# Mutating an antibody Fv against a Flavobacterium phosphopantetheine-binding protein

The surface covered by this antibody lies mainly near the C-terminal end of the target, where a helix bearing acidic and hydrophobic side chains runs out into a loop. Nearby residues from earlier in the chain complete the patch. The target is a phosphopantetheine-binding protein from Flavobacterium psychroterrae, possibly a single domain of it.

Target sequence: QYVAPVTDLEIELVKIWQEVLGVETIGITDNFFELGGHSLSATVVINKIMKSLNIEISLRDFLFKNDIRGIAEVISEREWLTTEVSFKNEIII

Starting Fv: VH: QVQLQQPGAELVKPGASVKLSCKASGYTSKLNNINWVKQRPGQGLEWIGNIGLLSRRSHYNEKFKNKATLTVDTSSSTAYMQLSSLTSDDSAVYYCANFTQISAYWGQGTLVTVSA VL: DIVMTQAAPSVPVTPGESVSISCRSSKSLLDSNGNTYLYWFLQRPGQSPQLLIYRVSNRASGVPDRFSGSGSGTAFTLRISRVEAEDVGVYYCLQRSPYSSTFGAGTKLELK

All structures and outcomes here are computed, by comparing the interfaces of predicted complexes, and none is measured. Numbering is sequential along each chain. Each mutant is compared with the parent sequence, meaning the best design so far.

Initially, CDR-H2 lies along the target helix, CDR-H3 follows the loop beyond it, and the light chain meets target Trp80 and Leu81.

## Heavy-chain Ser55 to Arg and Ser103 to Ala

Predicted affinity falls sharply with these mutations. In the parent, Ser55 rests against target Ser76 and hydrogen-bonds to Glu79 through both backbone and side chain, while Ser103 bonds to target Glu84. Both hydroxyls are removed, and the mutant has no reliable modelled placement, so their shares of the loss are unknown.

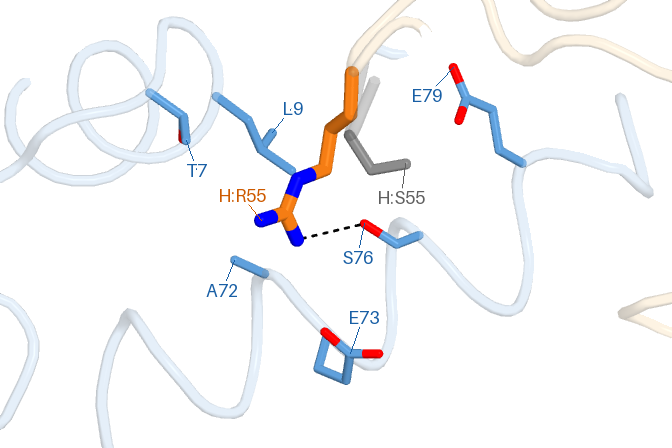
Heavy-chain Ser55 to Arg near target Ser76 and Glu79, with the old side chain gray, the new one orange and the target's residues blue. Dashes in these pictures mark polar contacts in a single prediction; the discussion ignores those that don't recur across predictions.

## Heavy-chain Leu54 to Ile and Arg57 to Ile

Predicted binding is weaker for this pair. Ile54 keeps the leucine's contacts with target Leu53, Ile55 and Glu79 but loses Ile75. Arg57 forms a salt bridge with target Glu73, which the uncharged Ile57 cannot replace; it only grazes Ala72 and Ser76. Some hydrogen bonds from CDR-H1 also disappear.

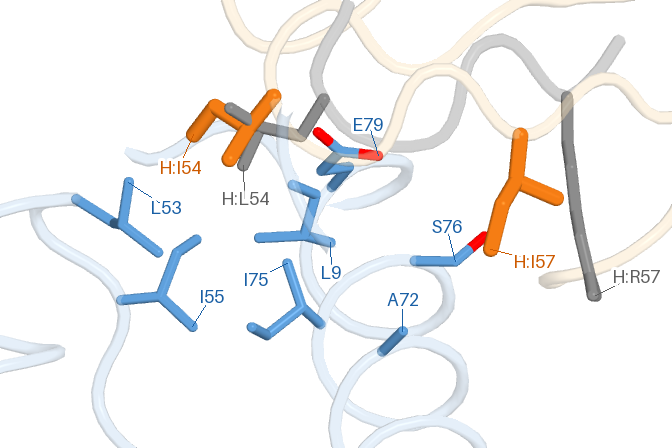
Heavy-chain Leu54 to Ile and Arg57 to Ile, with target Leu53, Ile55, Ala72, Ile75 and Ser76.

## Heavy-chain Leu53 to Ile and Ser55 to Arg, light-chain Ser97 to Ala

The result is a large predicted loss, with no dependable binding arrangement. Heavy-chain Leu53 and light-chain Ser97 only brush target Glu79 and Trp80, respectively, in the parent. Suspicion therefore falls on Arg55, which may be too long for the serine's site despite a charge complementary to Glu79.

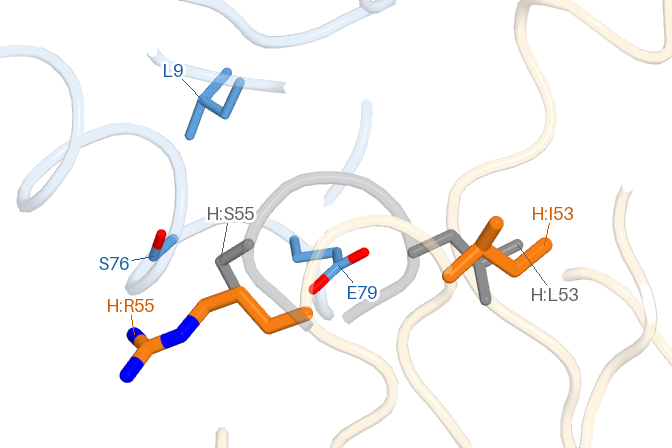
Heavy-chain Ser55 to Arg and Leu53 to Ile, with target Leu9, Ser76 and Glu79.

## Heavy-chain Asn33 to Ser, Leu54 to Ile and Thr100 to Asn

Predicted affinity falls for this mutant. The mutations disturb Asn33's hydrogen bonds to target Glu79, Trp80 and Thr82, Leu54's hydrophobic contacts, and Thr100's fit against target Thr82 and Glu84. The new complex is too uncertain to show which matters.

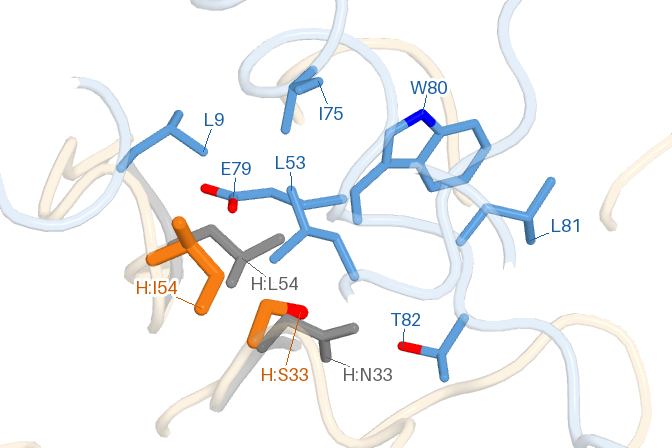
Heavy-chain Leu54 to Ile and Asn33 to Ser, laid onto the parent's pose beside target Leu53, Ile75, Glu79 and Trp80.

## Heavy-chain Ser55 to Tyr, light-chain Arg96 to Leu and Pro98 to Trp

Predicted binding becomes much weaker. Arg96 and Pro98 both lie against target Trp80 in the parent, and Arg96 bonds to its backbone. Leucine lacks that polar group, while the new rings at heavy-chain 55 and light-chain 98 demand extra room. Crowding is plausible, but no trustworthy structure confirms it.

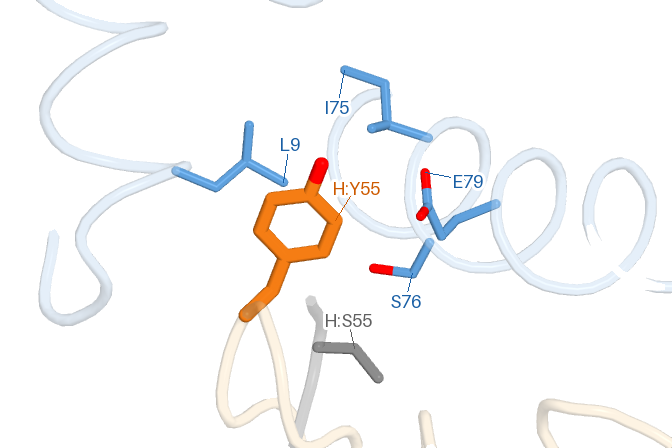
Heavy-chain Ser55 to Tyr, with target Leu9, Ile75, Ser76 and Glu79.

## Heavy-chain Ser55 to Glu and Gln101 to Tyr

A large predicted loss follows, and the mutant's placement is unresolved. Glu55 would put a negative charge beside target Glu79, where serine offers a hydrogen bond. Tyr101 adds bulk where glutamine lies against target Leu81 and pairs backbones with Thr82. Either could be responsible.

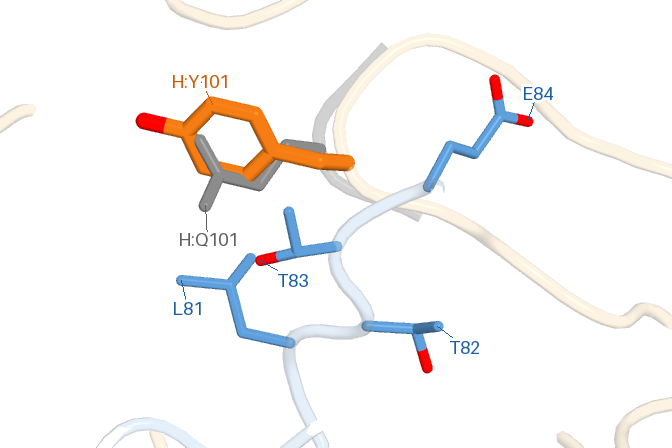
Heavy-chain Gln101 to Tyr, laid onto the parent's pose beside target Leu81, Thr82, Thr83 and Glu84.

## Heavy-chain Ser55 to Tyr and Ser103 to Arg, light-chain Tyr37 to Phe

Predicted affinity drops steeply, again without a credible complex. The serines that bond to target Glu79 and Glu84 become much larger, and the ring touching target Trp80 and Leu81 loses its hydroxyl. Every Ser55 replacement so far accompanies a large loss, suggesting a tight site, although none is made alone.

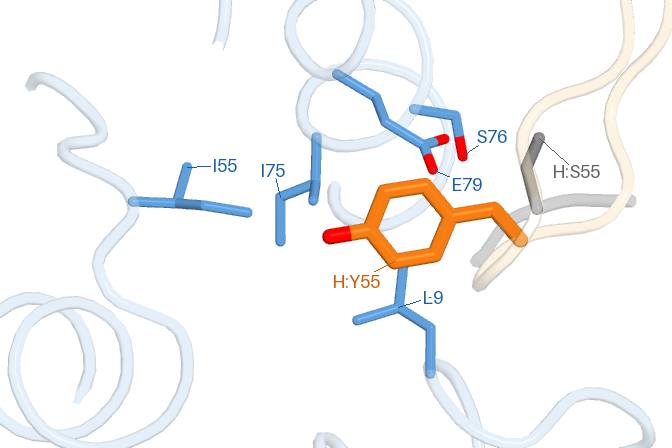
Heavy-chain Ser55 to Tyr, with target Ile55, Ile75, Ser76 and Glu79.

## Heavy-chain Leu54 to Ile and Arg57 to Ile, light-chain Tyr99 to His

Predicted affinity rises, and this mutant becomes the parent sequence. The Fv settles differently: Ile54 meets the hydrophobic target residues Leu9, Ile55 and Ile75, while Ile57 trades the salt bridge for close contact with Ala72, Glu73 and Ser76. Heavy-chain Leu31 gains target Arg78 and Glu79, though Asn33 loses its bond to Glu79.

The same isoleucines gave a predicted loss without His99, so the light-chain mutation makes the difference in this background. Yet Tyr99 only grazes target Glu77, and His99 has no stable contact here. Its effect is presumably indirect, perhaps allowing the new orientation.

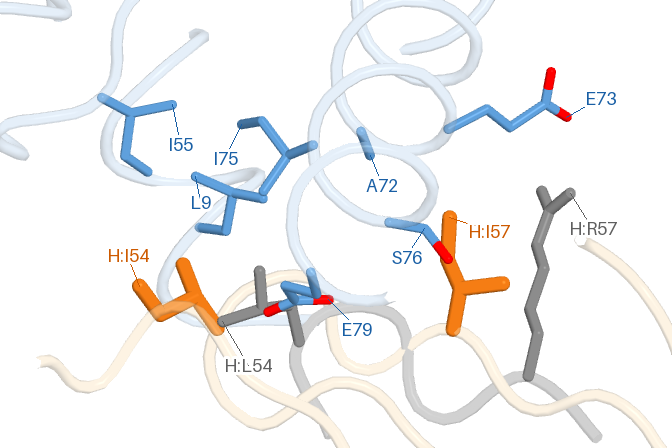
Heavy-chain Leu54 to Ile and Arg57 to Ile, with target Leu9, Ile55, Ala72, Glu73, Ile75 and Ser76.

## Heavy-chain Thr100 to Asn

This mutation alone makes predicted binding far weaker. Thr100 now sits against target Thr82 and Thr83, whereas asparagine leaves both and only skims Trp80. The Fv moves, costing heavy-chain Leu31 its helix contacts and Ile54 its contact with target Ile75. Threonine's compact, branched shape may help seat the loop.

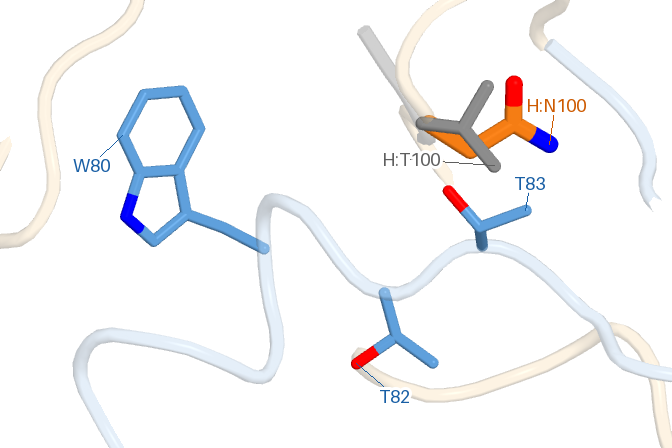
Heavy-chain Thr100 to Asn, with target Trp80, Thr82 and Thr83.

## Heavy-chain Leu31 to Ala and Gly52 to Asn, light-chain Ser97 to Thr

Together these cause a large predicted loss and leave the complex undefined. Alanine probably cannot cover target Arg78 and Glu79 as Leu31 does, and Asn52 adds a side chain where glycine just reaches Glu79. Thr97 alters a residue whose backbone bonds to target Trp80. The effects cannot be separated.

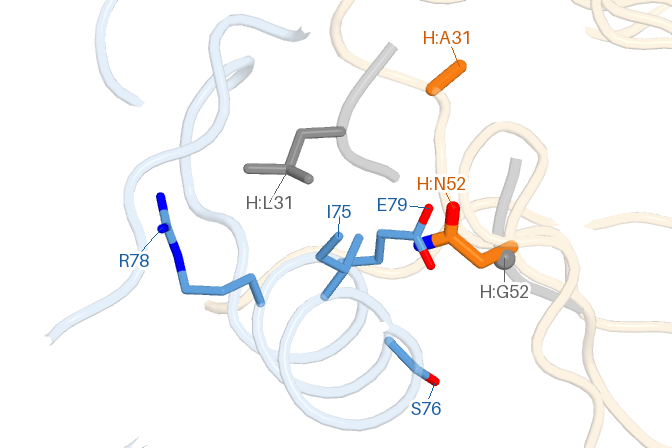
Heavy-chain Leu31 to Ala and Gly52 to Asn, laid onto the parent's pose beside target Ser76, Arg78 and Glu79.

## Heavy-chain Gln101 to Lys

With lysine here, predicted affinity falls. Gln101 touches target Leu81 and Thr83, bonds to the Leu81 backbone and pairs its own backbone with Thr82. Lysine keeps only the Leu81 contact, and the Fv slips into a different position. The neutral amide seems better suited to this stretch of exposed backbone.

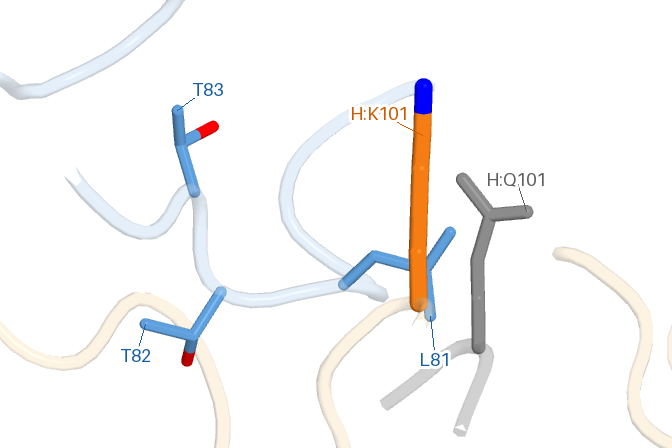
Heavy-chain Gln101 to Lys, with target Leu81, Thr82 and Thr83.

## Heavy-chain Asn33 to Gly, light-chain Arg96 to His

The pair gives a predicted loss. Gly33 gives up Asn33's faint contact with target Glu79 and Trp80, while His96, like arginine, both touches and hydrogen-bonds to Trp80. However, the Fv reorients and heavy-chain Ile54 leaves target Leu9 and Ile75. Extra contacts around Trp80 apparently do not compensate.

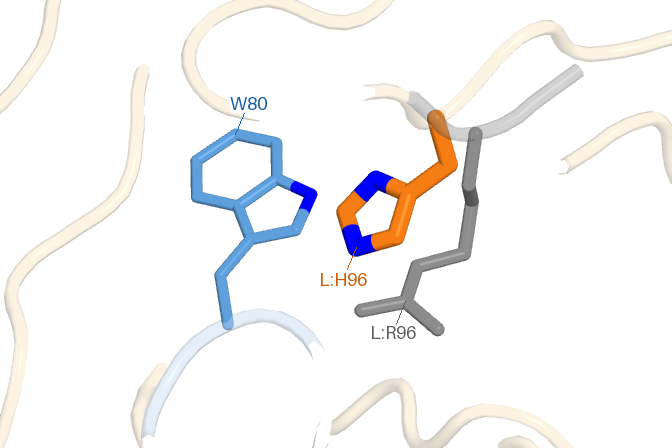
Light-chain Arg96 to His, with target Trp80.

## Heavy-chain Thr100 to Ile

Predicted binding is much weaker with isoleucine. It keeps target Thr82 but exchanges Thr83 for Glu84, while heavy-chain Leu31 loses target Arg78 and Ile57 loses Ala72. These modest changes hardly explain the size of the loss. Taken with the asparagine result, it suggests that both threonine's shape and its hydroxyl matter.

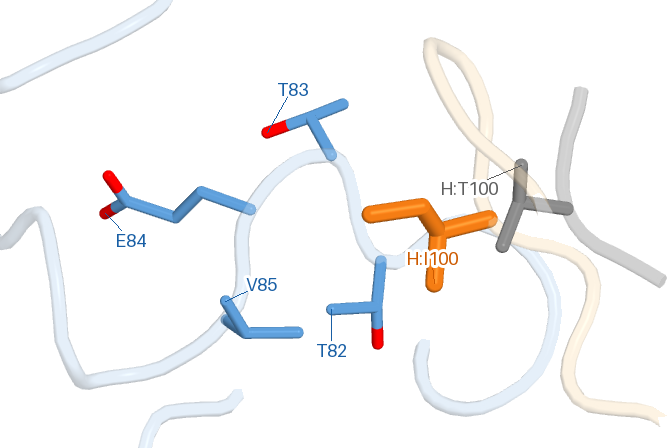
Heavy-chain Thr100 to Ile, with target Thr82, Thr83, Glu84 and Val85.

## Light-chain Ser97 to Leu

This mutation brings a predicted gain and is carried forward. Leu97 loses the serine's backbone bond to target Trp80 and scarcely touches that residue, and light-chain Tyr37 also leaves it. Instead, heavy-chain Trp47 and Asn50 close against Trp80, and Asn33 regains its bond to the target Glu79 backbone. Leucine probably acts by reshaping the site between the two chains.

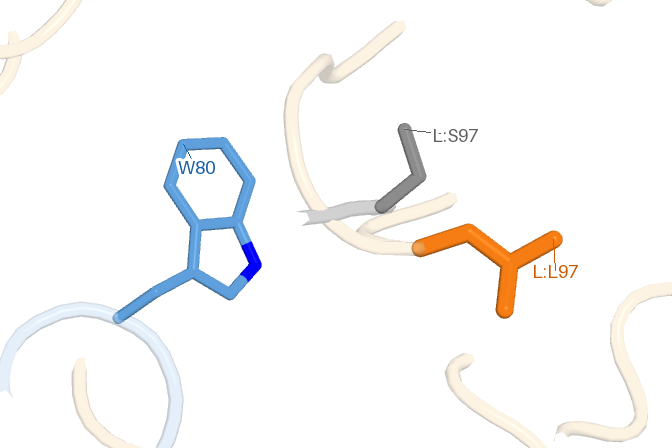
Light-chain Ser97 to Leu, with target Trp80.

## Heavy-chain Asn33 to His

Predicted affinity falls relative to the new parent. Histidine lies against target Glu79 and Trp80 but lacks the asparagine's bond to the Glu79 backbone. Heavy-chain Trp47 and Asn50 lose Trp80, which returns to light-chain Tyr37 and Leu97. The larger ring may undo the arrangement that Leu97 brought.

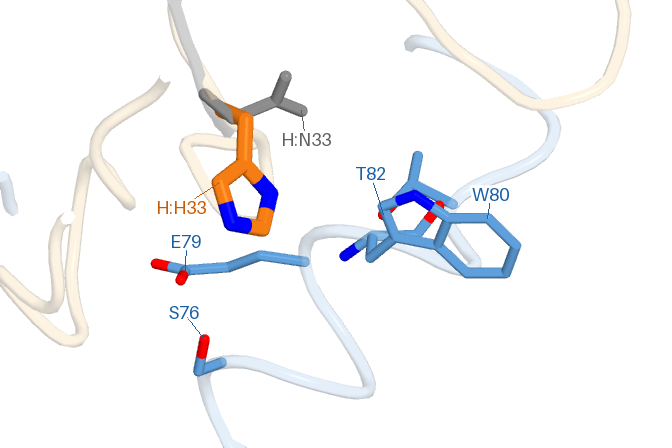
Heavy-chain Asn33 to His, with target Ser76, Glu79, Trp80 and Thr82.

## Heavy-chain Asn50 to Gly

Predicted binding weakens. Asn50 lies against target Trp80, whereas glycine makes no lasting contact, and heavy-chain Leu31 also loses target Arg78. Removing the side chain probably opens a gap beside the indole ring.

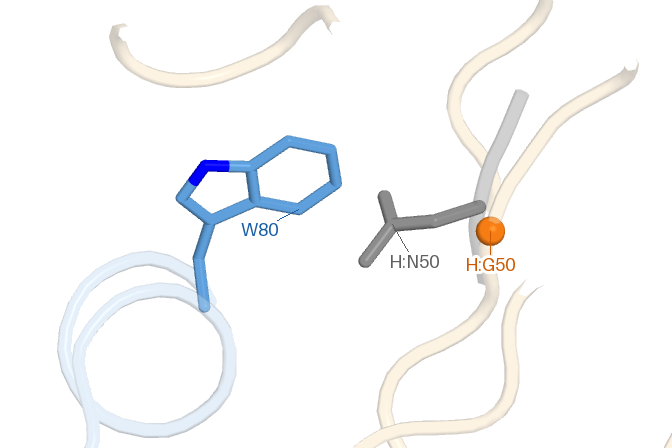
Heavy-chain Asn50 to Gly, with target Trp80.

## Heavy-chain Asn33 to Ser and Arg56 to Ser

Predicted affinity rises, and both mutations enter the parent sequence. Ser33 only brushes target Glu79, giving up the backbone bond. Arg56, whose initial salt bridge to target Asp8 is already gone, touches Thr7, and serine does the same. Heavy-chain framework Thr74 gains a hydrogen bond to Asp8, perhaps because the shorter Ser56 leaves room, but neither mutation can be credited alone.

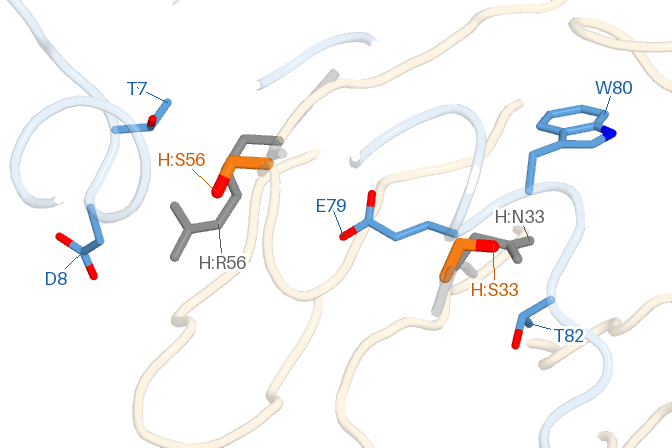
Heavy-chain Arg56 to Ser and Asn33 to Ser, with target Thr7, Asp8, Glu79 and Trp80.

## Heavy-chain Gly52 to Pro and Ile57 to Gly, light-chain Tyr37 to Val

The outcome is a large predicted loss, with no convincing placement on the target. Gly57 removes the side chain covering target Ala72, Glu73 and Ser76, and Val37 removes the ring beside target Leu81. Pro52 also restricts the CDR-H2 backbone near target Glu79. Any of these could contribute.

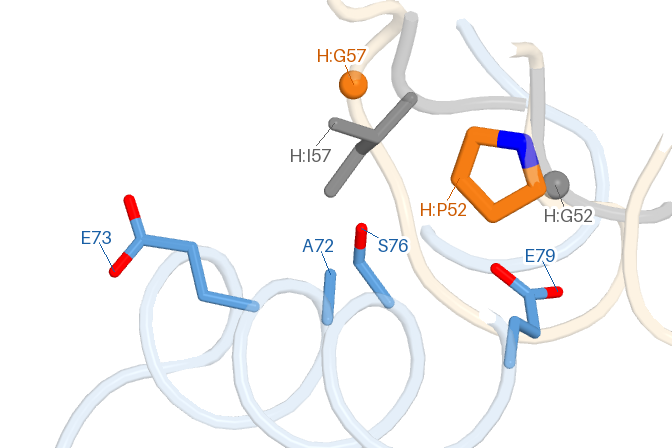
Heavy-chain Ile57 to Gly and Gly52 to Pro, laid onto the parent's pose beside target Ala72, Glu73, Ser76 and Glu79.

## The resulting design and the target's preferences

The best design carries heavy-chain Ser33, Ile54, Ser56 and Ile57 with light-chain Leu97 and His99. Its predicted binding is far stronger than that of the starting Fv, and its interface is modelled with confidence.

Final Fv: VH: QVQLQQPGAELVKPGASVKLSCKASGYTSKLNSINWVKQRPGQGLEWIGNIGLISSISHYNEKFKNKATLTVDTSSSTAYMQLSSLTSDDSAVYYCANFTQISAYWGQGTLVTVSA VL: DIVMTQAAPSVPVTPGESVSISCRSSKSLLDSNGNTYLYWFLQRPGQSPQLLIYRVSNRASGVPDRFSGSGSGTAFTLRISRVEAEDVGVYYCLQRLPHSSTFGAGTKLELK

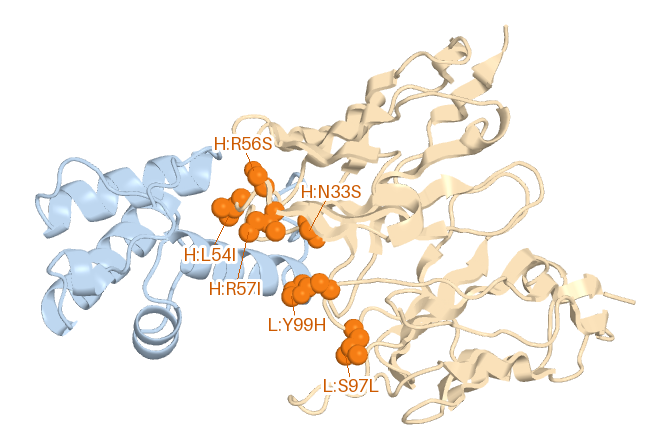
The whole final complex, with the target pale blue, the binder pale orange and side chains that differ from the start as orange spheres.

Along the target helix, the predictions favor a close fit by CDR-H2. Heavy-chain Ile54 covers the hydrophobic patch of target Leu9, Ile55 and Ile75, and Ile57 covers Ala72, Glu73 and Ser76, a pair favored only alongside light-chain His99. Target Glu79 takes hydrogen bonds from the CDR-H2 backbone and the small Ser55 side chain, with heavy-chain Leu31 against it. Despite the acidic surface, the initial salt bridges appear dispensable.

Target Trp80 is best enclosed by both chains, through heavy-chain Trp47 and Asn50 and light-chain Arg96, Pro98 and His99, with Leu97 seemingly helping indirectly. Beyond it, target Leu81 to Thr83 favor compact, polar Thr100 and the amide of Gln101 in the heavy chain.

The predictions argue most directly against asparagine or isoleucine at heavy-chain 100, lysine at 101, histidine at 33 and glycine at 50. Large or charged residues at heavy-chain 55 and replacements of Gly52 also look unfavorable, although that evidence comes only from combined mutations.